# Reworking a nanobody against a bacterial rhodanese domain

The target is a rhodanese domain-containing protein from an unclassified Pedobacter, and the sequence may be one domain of it. The binder is a nanobody, numbered sequentially along the chain shown.

Target sequence: MGEADITEIGGEELSVLMESSATLVVDVRELSELPKLNPKVIRQVPMSKFNTYLQTDIPQKNIVLLCQHGIRSVTAAEALNDKYGNTKNIYSLKGGIAKWQNYLKEVQR

Starting nanobody: EVQLVESGGGLVQAGESLRLSCAASGSLSAYSLLGWYRQPPGKQREGVAAILLQTVENYAESVKGRFAISKANAKNTVYLQMNSLRPEDTAVYYCKVVRDDDPYWGQGTQVTVSS

In silico complex, binder last:
Amino acid sequence: MGEADITEIGGEELSVLMESSATLVVDVRELSELPKLNPKVIRQVPMSKFNTYLQTDIPQKNIVLLCQHGIRSVTAAEALNDKYGNTKNIYSLKGGIAKWQNYLKEVQR
Amino acid sequence: EVQLVESGGGLVQAGESLRLSCAASGSLSAYSLLGWYRQPPGKQREGVAAILLQTVENYAESVKGRFAISKANAKNTVYLQMNSLRPEDTAVYYCKVVRDDDPYWGQGTQVTVSS
Repeated sequence: MGEADITEIGGEELSVLMESSATLVVDVRELSELPKLNPKVIRQVPMSKFNTYLQTDIPQKNIVLLCQHGIRSVTAAEALNDKYGNTKNIYSLKGGIAKWQNYLKEVQR
Repeated sequence: EVQLVESGGGLVQAGESLRLSCAASGSLSAYSLLGWYRQPPGKQREGVAAILLQTVENYAESVKGRFAISKANAKNTVYLQMNSLRPEDTAVYYCKVVRDDDPYWGQGTQVTVSS
């Protein structure tokens, strides 16, 4: 059924969301992948460890998942949406780091 | 191409209200972001208020409780209601929309708040 459709956003929406302390940005790439992002701003939770992460409570209202191309992050967002439903706003970065790399360098400073 | 026409700016006294309008070409449902930004004299442009994905409102801390963003889909128009205006709200106000990951800006409307 279509309930698993995940809202995808671009860099402009991400920029607005990151201005709020109610937003968590999660990078689901494996630790060996490049480029590295700033861990003070973007939390890294590899897909290989994501099921363990799902067992924790996330206090933020907005969660944005990202990966290299925006495919794995949709899967991660679906898992979070199954857990939280309409109690949180859960997004995936459309096109991932590959599309938004220069923009991500600016917004995570 | 997206066209945005702002209106409603002007000179007002501190404590008064203004309502800005932004008429967009095409349906508002086509835009993933509807927003108001401002550029105070001698400062960089800054975000004021936005509607994300048709539903999620976001406000700068300096305007929370005083400003309200809204939209009228039937009129393809985005509004900014500005209450309890202060001299520091003086700026050129810009409407912005995002379509297909591209931002589009209006030409701006001047708001001047005298003490």

Everything below about structure and binding was computed, not measured, so whether any of these designs really binds is unknown.

## The site

The patch on the target mixes several kinds of chemistry. One helix offers the acidic residues E12, E13 and E19 alongside the greasy V16 and L17. Nearby loops supply T7, E8, I9 and G10. Strands contribute N62, N89 and Y91, while K94, K99 and W100 form a basic and aromatic corner.

In the starting model, all three binder loops took part. In CDR1, S32 hydrogen-bonded to E13 and L33 lay against it. In CDR2, L52 touched E13, V16 and L17, L53 touched T7, I9 and Y91, and N58 sat on V16. In CDR3, K96 formed a salt bridge with E12, and V98 and P103 contacted that same glutamate. D101 paired with K94 and K99 and rested on W100, despite having the like-charged E13 close by.

Each design below was compared with the running best, which at first was the starting nanobody.

## V56W, K96H and V98K

This design changed one CDR2 and two CDR3 residues. V56 only grazed the target's N89 and Y91, K96 held the salt bridge to E12, and V98 lay against E12. The triple variant ranked far lower, and the running best stayed put. The model could not place the three new side chains reliably. Histidine is mostly uncharged at neutral pH, so a weakened pairing with E12 may have contributed, but the three substitutions cannot be separated.

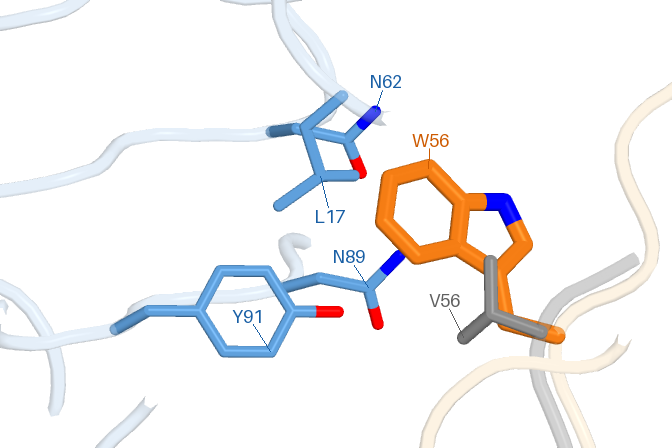
V56W on the nanobody, laid onto the earlier pose, near target residues L17, N62, N89 and Y91; the old side chain is gray, the new one orange and the target blue. In every panel, a dashed line is a polar contact in that particular model; the text goes by what most predictions agree on, which may be fewer bonds.

## S32D, V56H and N58W

Here S32, hydrogen-bonded to E13, became aspartate. V56, at the edge of N89 and Y91, became histidine, and N58, seated on V16, became tryptophan. Predicted binding was much weaker, so none of the three was kept. No trustworthy placement came out for the new residues. One likely contributor is S32D, which would set a negative charge near the negative E13.

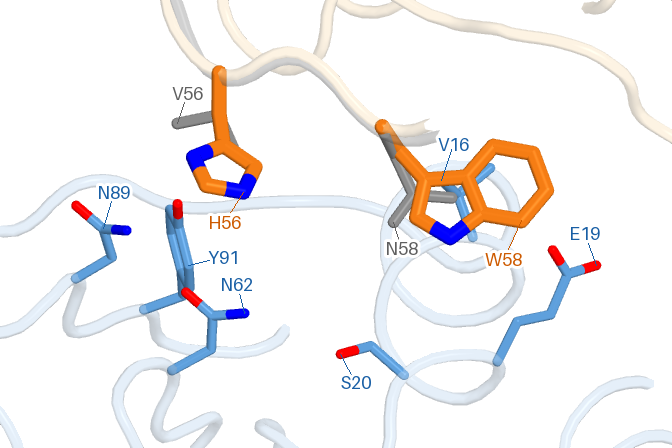
N58W and V56H, laid onto the earlier pose, near target residues V16, E19, N89 and Y91.

## S32Q, L53I and V56Y

This combination again altered S32 and V56, with their contacts to E13 and to the N89 and Y91 edge. It also swapped L53, which covered T7, I9 and Y91, for isoleucine. It was a far poorer predicted binder, and the running best was unchanged. The new side chains had no dependable position in the model, so the contacts do not explain the result or show which substitution mattered most.

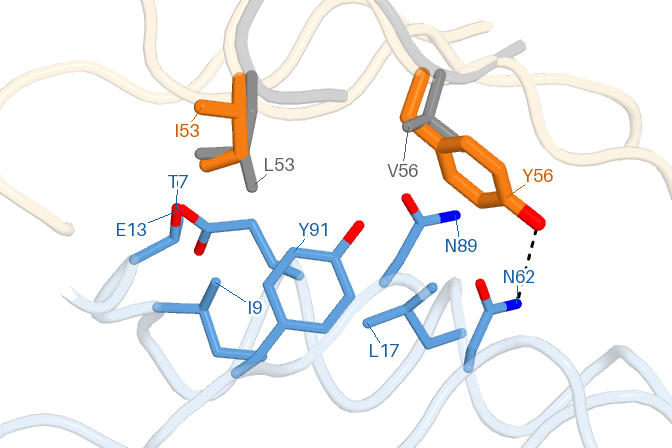
L53I and V56Y near target residues T7, I9, N89 and Y91.

## S32R and D101E

Arginine replaced S32, the hydrogen-bonding partner of E13. Glutamate replaced D101, which bridged K94 and K99 and touched W100. The pair was predicted to impair binding, and neither change was carried forward. R32 gained a salt bridge with E13 and a hydrogen bond to the backbone of E8, while E101 kept K99 and W100 but no longer paired with K94. That lost charge pairing may have outweighed the gains, though the two substitutions were never tested apart.

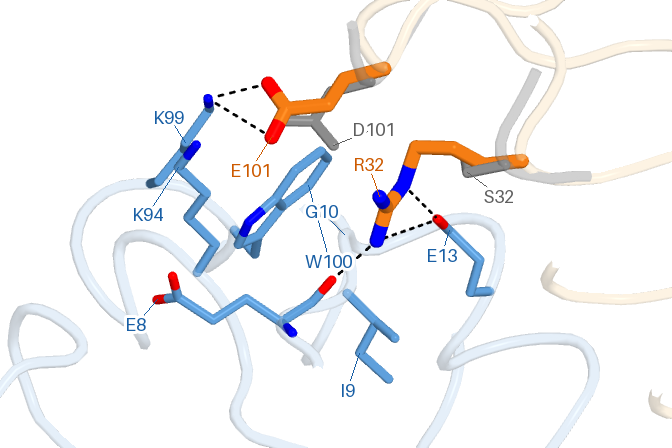
D101E and S32R near target residues E8, E13, K94, K99 and W100.

## L53M

This single substitution tested L53 alone, at its contacts with T7, I9 and Y91. Predicted binding was essentially level with the running best, which was retained. M53 still covered T7 and I9 but let go of Y91. Methionine and leucine are both nonpolar and similar in size, which probably explains why so little changed.

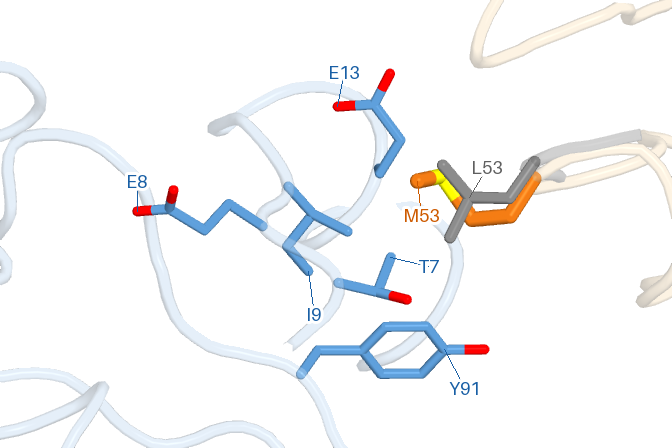
L53M near target residues T7, I9 and Y91.

## K96P and D101V

Both residues replaced here were charged: K96, paired with E12, and D101, paired with K94 and K99 and resting on W100. The double variant ranked far below the running best and was dropped. Neither new side chain could be placed with confidence. Proline and valine carry no side-chain charge, so neither could rebuild the salt bridges, a plausible cause of the drop. How much each contributed is unknown.

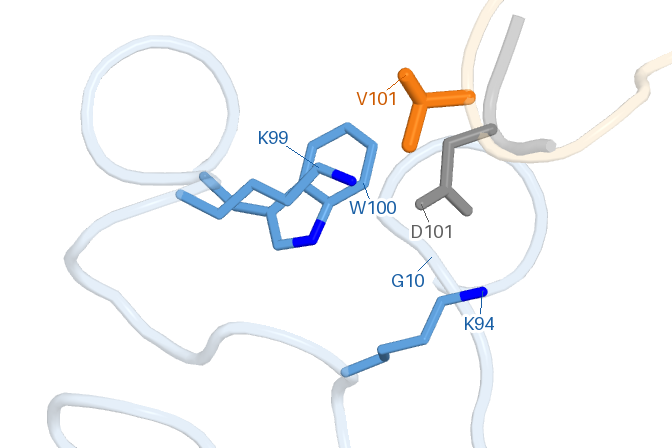
D101V, laid onto the earlier pose, near target residues K94, K99 and W100.

## D101S

With only D101 changed, this design put serine where aspartate had bridged K94 and K99 and touched W100. It was a poorer predicted binder, and D101 stayed. S101 still met W100, but both salt bridges were gone. Since nothing else was altered, the loss of negative charge is the likeliest reason.

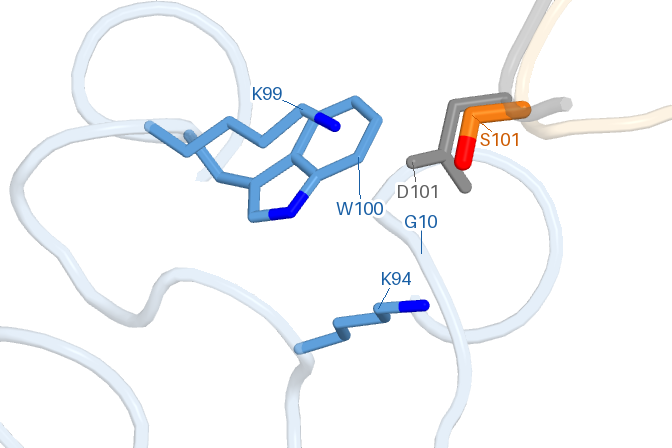
D101S near target residues K94, K99 and W100.

## N58L

N58 lay against V16, and leucine offered a greasier side chain at the same spot. The design ranked about even with the running best, so the asparagine remained. L58 touched both V16 and L17, but the neighboring L52 lost its own contact with V16. The new nonpolar contact was probably offset by the one given up next door.

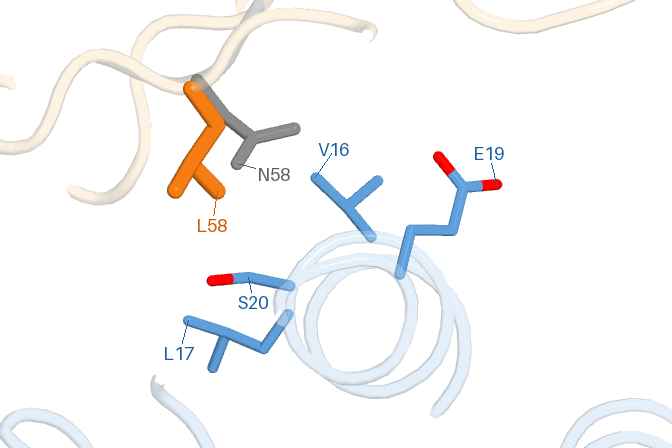
N58L near target residues V16 and L17.

## L33H, L53G and P103E

One residue from each loop changed here: L33, against E13; L53, over T7, I9 and Y91; and P103, against E12. Predicted binding fell a long way, and all three originals were kept. The model gave no reliable position for the replacements. P103E would bring a negative charge toward the negative E12, which may be part of the problem, but the other two substitutions could matter as much.

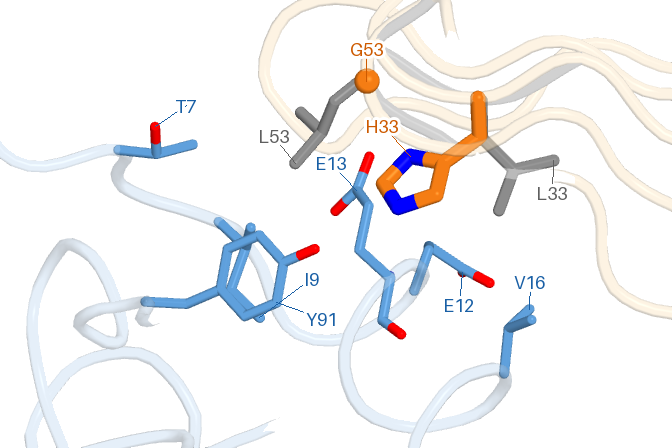
L33H and L53G, laid onto the earlier pose, near target residues I9, E12, E13, V16 and Y91.

## L53F and V98I

Both substitutions swapped one nonpolar residue for another: L53 at T7, I9 and Y91, and V98 at E12. The pair was predicted to weaken binding severely, leaving the running best as it was. Neither new residue settled into a credible position. Polarity hardly changed, so extra bulk is a possible culprit, but the contacts cannot confirm it or say which residue was responsible.

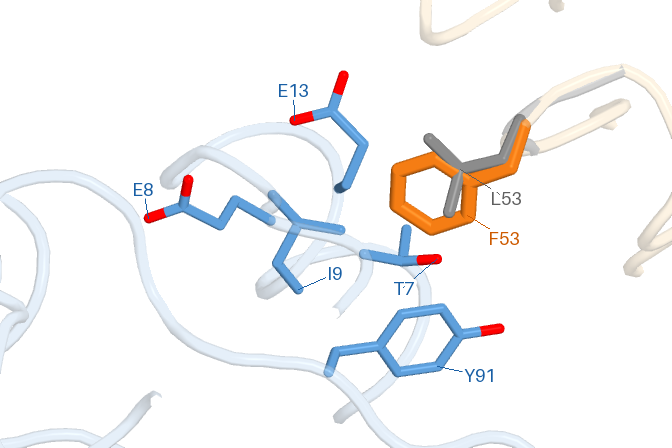
L53F, laid onto the earlier pose, near target residues T7, I9 and Y91.

## A50W, L53E and V56I

Three CDR2 residues changed together. A50 just brushed V16, L53 covered T7, I9 and Y91, and V56 skimmed N89 and Y91. The result ranked far lower and was set aside. None of the new side chains had a dependable placement. Tryptophan is much larger than alanine, so crowding at position 50 is one possible reason, although the trio leaves the cause open.

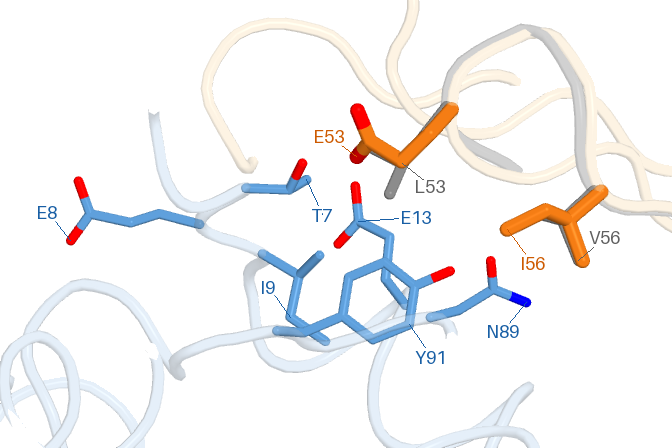
L53E and V56I near target residues T7, I9, N89 and Y91.

## D101Y

Tyrosine now stood in for D101, the partner of K94 and K99 and neighbor of W100. Predicted binding was weaker than in the running best, and the aspartate stayed. Y101 actually reached more residues, contacting I9, G10, K94 and W100. It has no negative charge, however, so the likely lesson is that the added contact did not make up for two lost salt bridges.

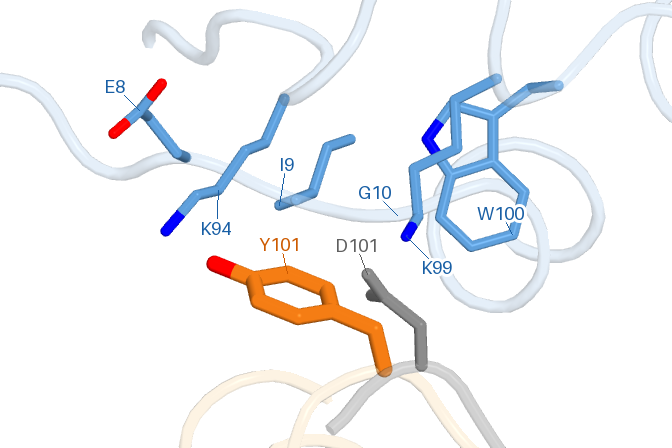
D101Y near target residues I9, G10, K94, K99 and W100.

## L52R and P103V

L52 touched E13, V16 and L17, while P103 lay against E12. Arginine and valine replaced them. This was a far poorer predicted binder, and both substitutions were discarded. The new residues could not be placed reliably. A charged arginine is a poor match for the nonpolar V16 and L17, which may explain some of the loss, but P103V was changed at the same time.

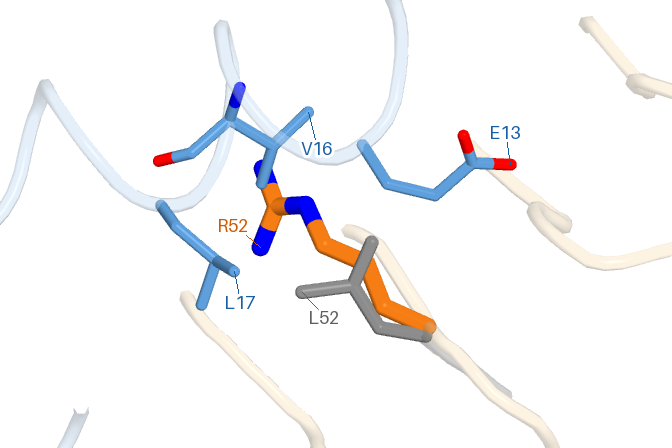
L52R, laid onto the earlier pose, near target residues E13, V16 and L17.

## T55K and N58V

T55 had no steady contact with the target, and N58 sat on V16. Lysine and valine took their places. This design ranked higher and became the new running best, carrying both substitutions forward. V58 kept the contact with V16, and K55 just reached N89. Nonpolar valine suits V16 better than polar asparagine does, a reasonable partial explanation, but the credit cannot be divided between the two.

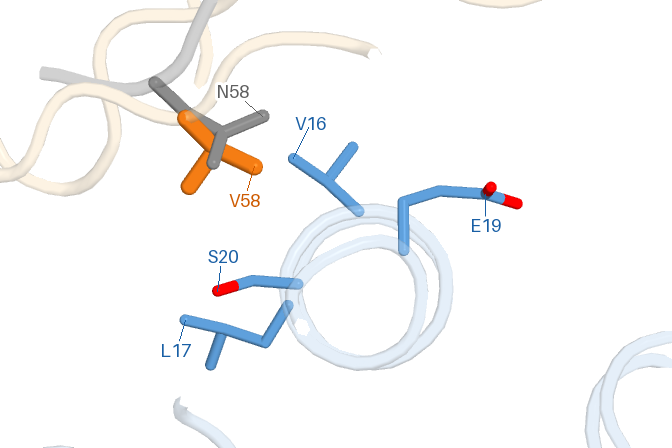
N58V near target residues V16, L17, E19 and S20.

## L52V

Working from that new sequence, this design trimmed L52, which touched E13, V16 and L17, to valine. It was a better predicted binder, so V52 joined the running best. V52 held all three contacts. Nearby, S32 now also lay against E13, V56 against L17 and V58 against S20. The smaller side chain may have given its neighbors more room.

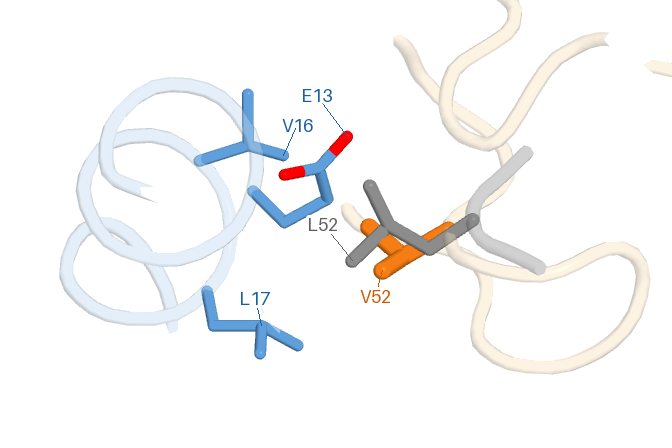
L52V near target residues E13, V16 and L17.

## L33G, L53A and V98L

In the updated model, L33 touched E12 and V16, L53 touched Y91, and V98 touched E12. Glycine, alanine and leucine replaced them. Predicted binding was far weaker, and the running best held. The replacements had no reliable positions. L33G and L53A both strip away nonpolar bulk, a likely contributor, though V98L came along with them.

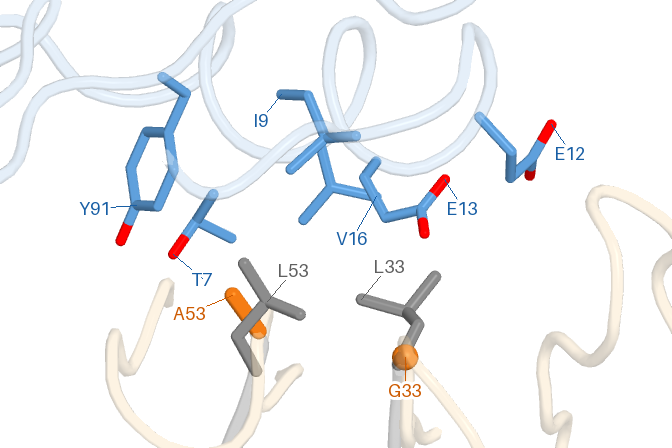
L53A and L33G near target residues T7, I9, E12, V16 and Y91.

## L33A and V56L

L33 again stood at E12 and V16, and V56 at L17. This design shortened the first to alanine and lengthened the second to leucine. It ranked far lower, and neither change was kept. A33 made only slight contact with E13, L56 skimmed L17, N62, N89 and Y91, and the hydrogen bond between K55 and N89 disappeared. Alanine's small size probably cost contact at position 33, but the share due to V56L is unknown.

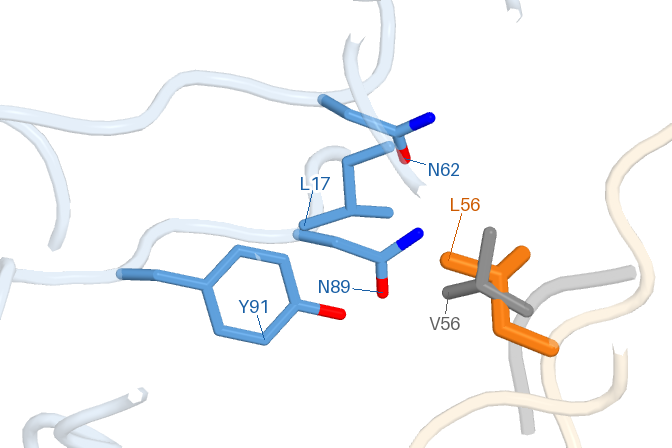
V56L near target residues L17, N62, N89 and Y91.

## A30Q, L53K and R99L

Neither A30 nor R99 had a steady contact with the target, while L53 touched Y91. They became glutamine, leucine and lysine respectively at positions 30, 99 and 53. The trio was predicted to strengthen binding, and all three substitutions entered the running best. K53 lay along T7 and I9, L33 regained contact with E13, and positions 30 and 99 still touched nothing steadily. Lysine's long carbon chain may suit the T7 and I9 surface, but the gain belongs to the set.

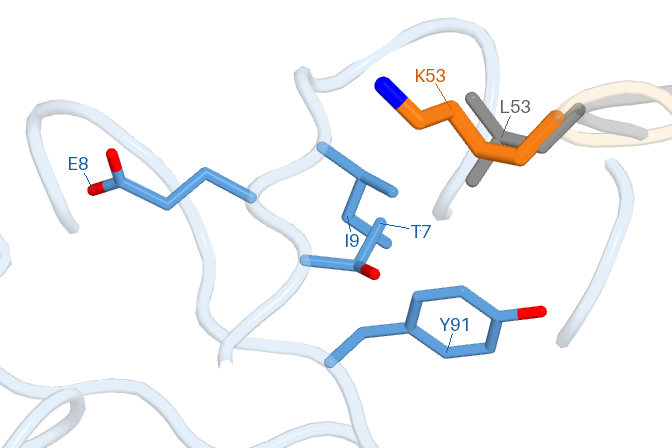
L53K near target residues T7, I9 and Y91.

## S32N and D101N

S32 both hydrogen-bonded to E13 and lay against it, while D101 retained its salt bridges to K94 and K99 and its contact with W100. Both became asparagine. The design ranked lower, so the serine and aspartate stayed. N32 preserved the contacts with E13, but N101 kept only W100, and L33 lost E13. Asparagine is neutral, so the missing salt bridges are again the likely reason, with some doubt because two residues changed.

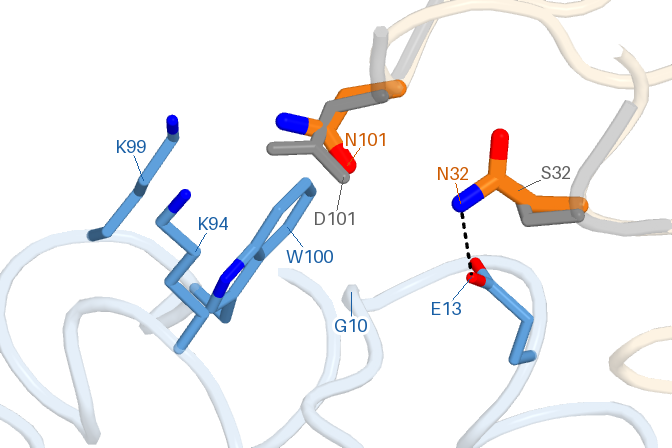
D101N and S32N near target residues E13, K94, K99 and W100.

## The design that came out on top

The best design overall carried A30Q, L52V, L53K, T55K, N58V and R99L. It ranked far higher than the starting nanobody, and its interface was modelled with confidence.

Final nanobody: EVQLVESGGGLVQAGESLRLSCAASGSLSQYSLLGWYRQPPGKQREGVAAIVKQKVEVYAESVKGRFAISKANAKNTVYLQMNSLRPEDTAVYYCKVVLDDDPYWGQGTQVTVSS

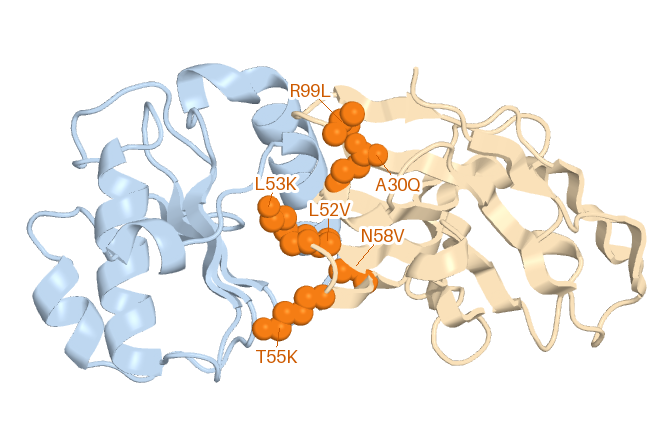
The whole final complex, with the target in pale blue, the binder in pale orange and the side chains that differ from the start as orange spheres.

## What this target wants from a binder

The predictions favor a negative charge at binder position 101, facing the target's K94 and K99. Serine and tyrosine each ranked lower there on their own, even though both still touched W100. The paired designs with glutamate, valine or asparagine also fell, so aspartate specifically is the safest choice.

Around V16 and L17, they favor compact nonpolar side chains. Valine at 52 helped by itself. At 58, leucine alone made little difference, while valine was part of an improvement shared with T55K. Arginine at 52 and tryptophan at 58 appeared only in designs that fell sharply, so they are best avoided, with that caveat.

Position 53 seems to want a long, flexible side chain over T7 and I9. Methionine matched leucine, and lysine arrived in a successful trio. Glycine, alanine, isoleucine, phenylalanine and glutamate all featured in much weaker predicted binders, but never alone. K55 offers a hydrogen bond to N89, though its separate value is untested.

Facing the acidic E12 and E13, the final design kept S32, L33, K96, V98 and P103. Every design that altered any of them ranked lower, always alongside other changes, so keeping them is cautious advice rather than a proven rule. Added negative charge near those glutamates looks especially risky. V56 deserves similar care: every replacement tried there came in a combination that fell far behind.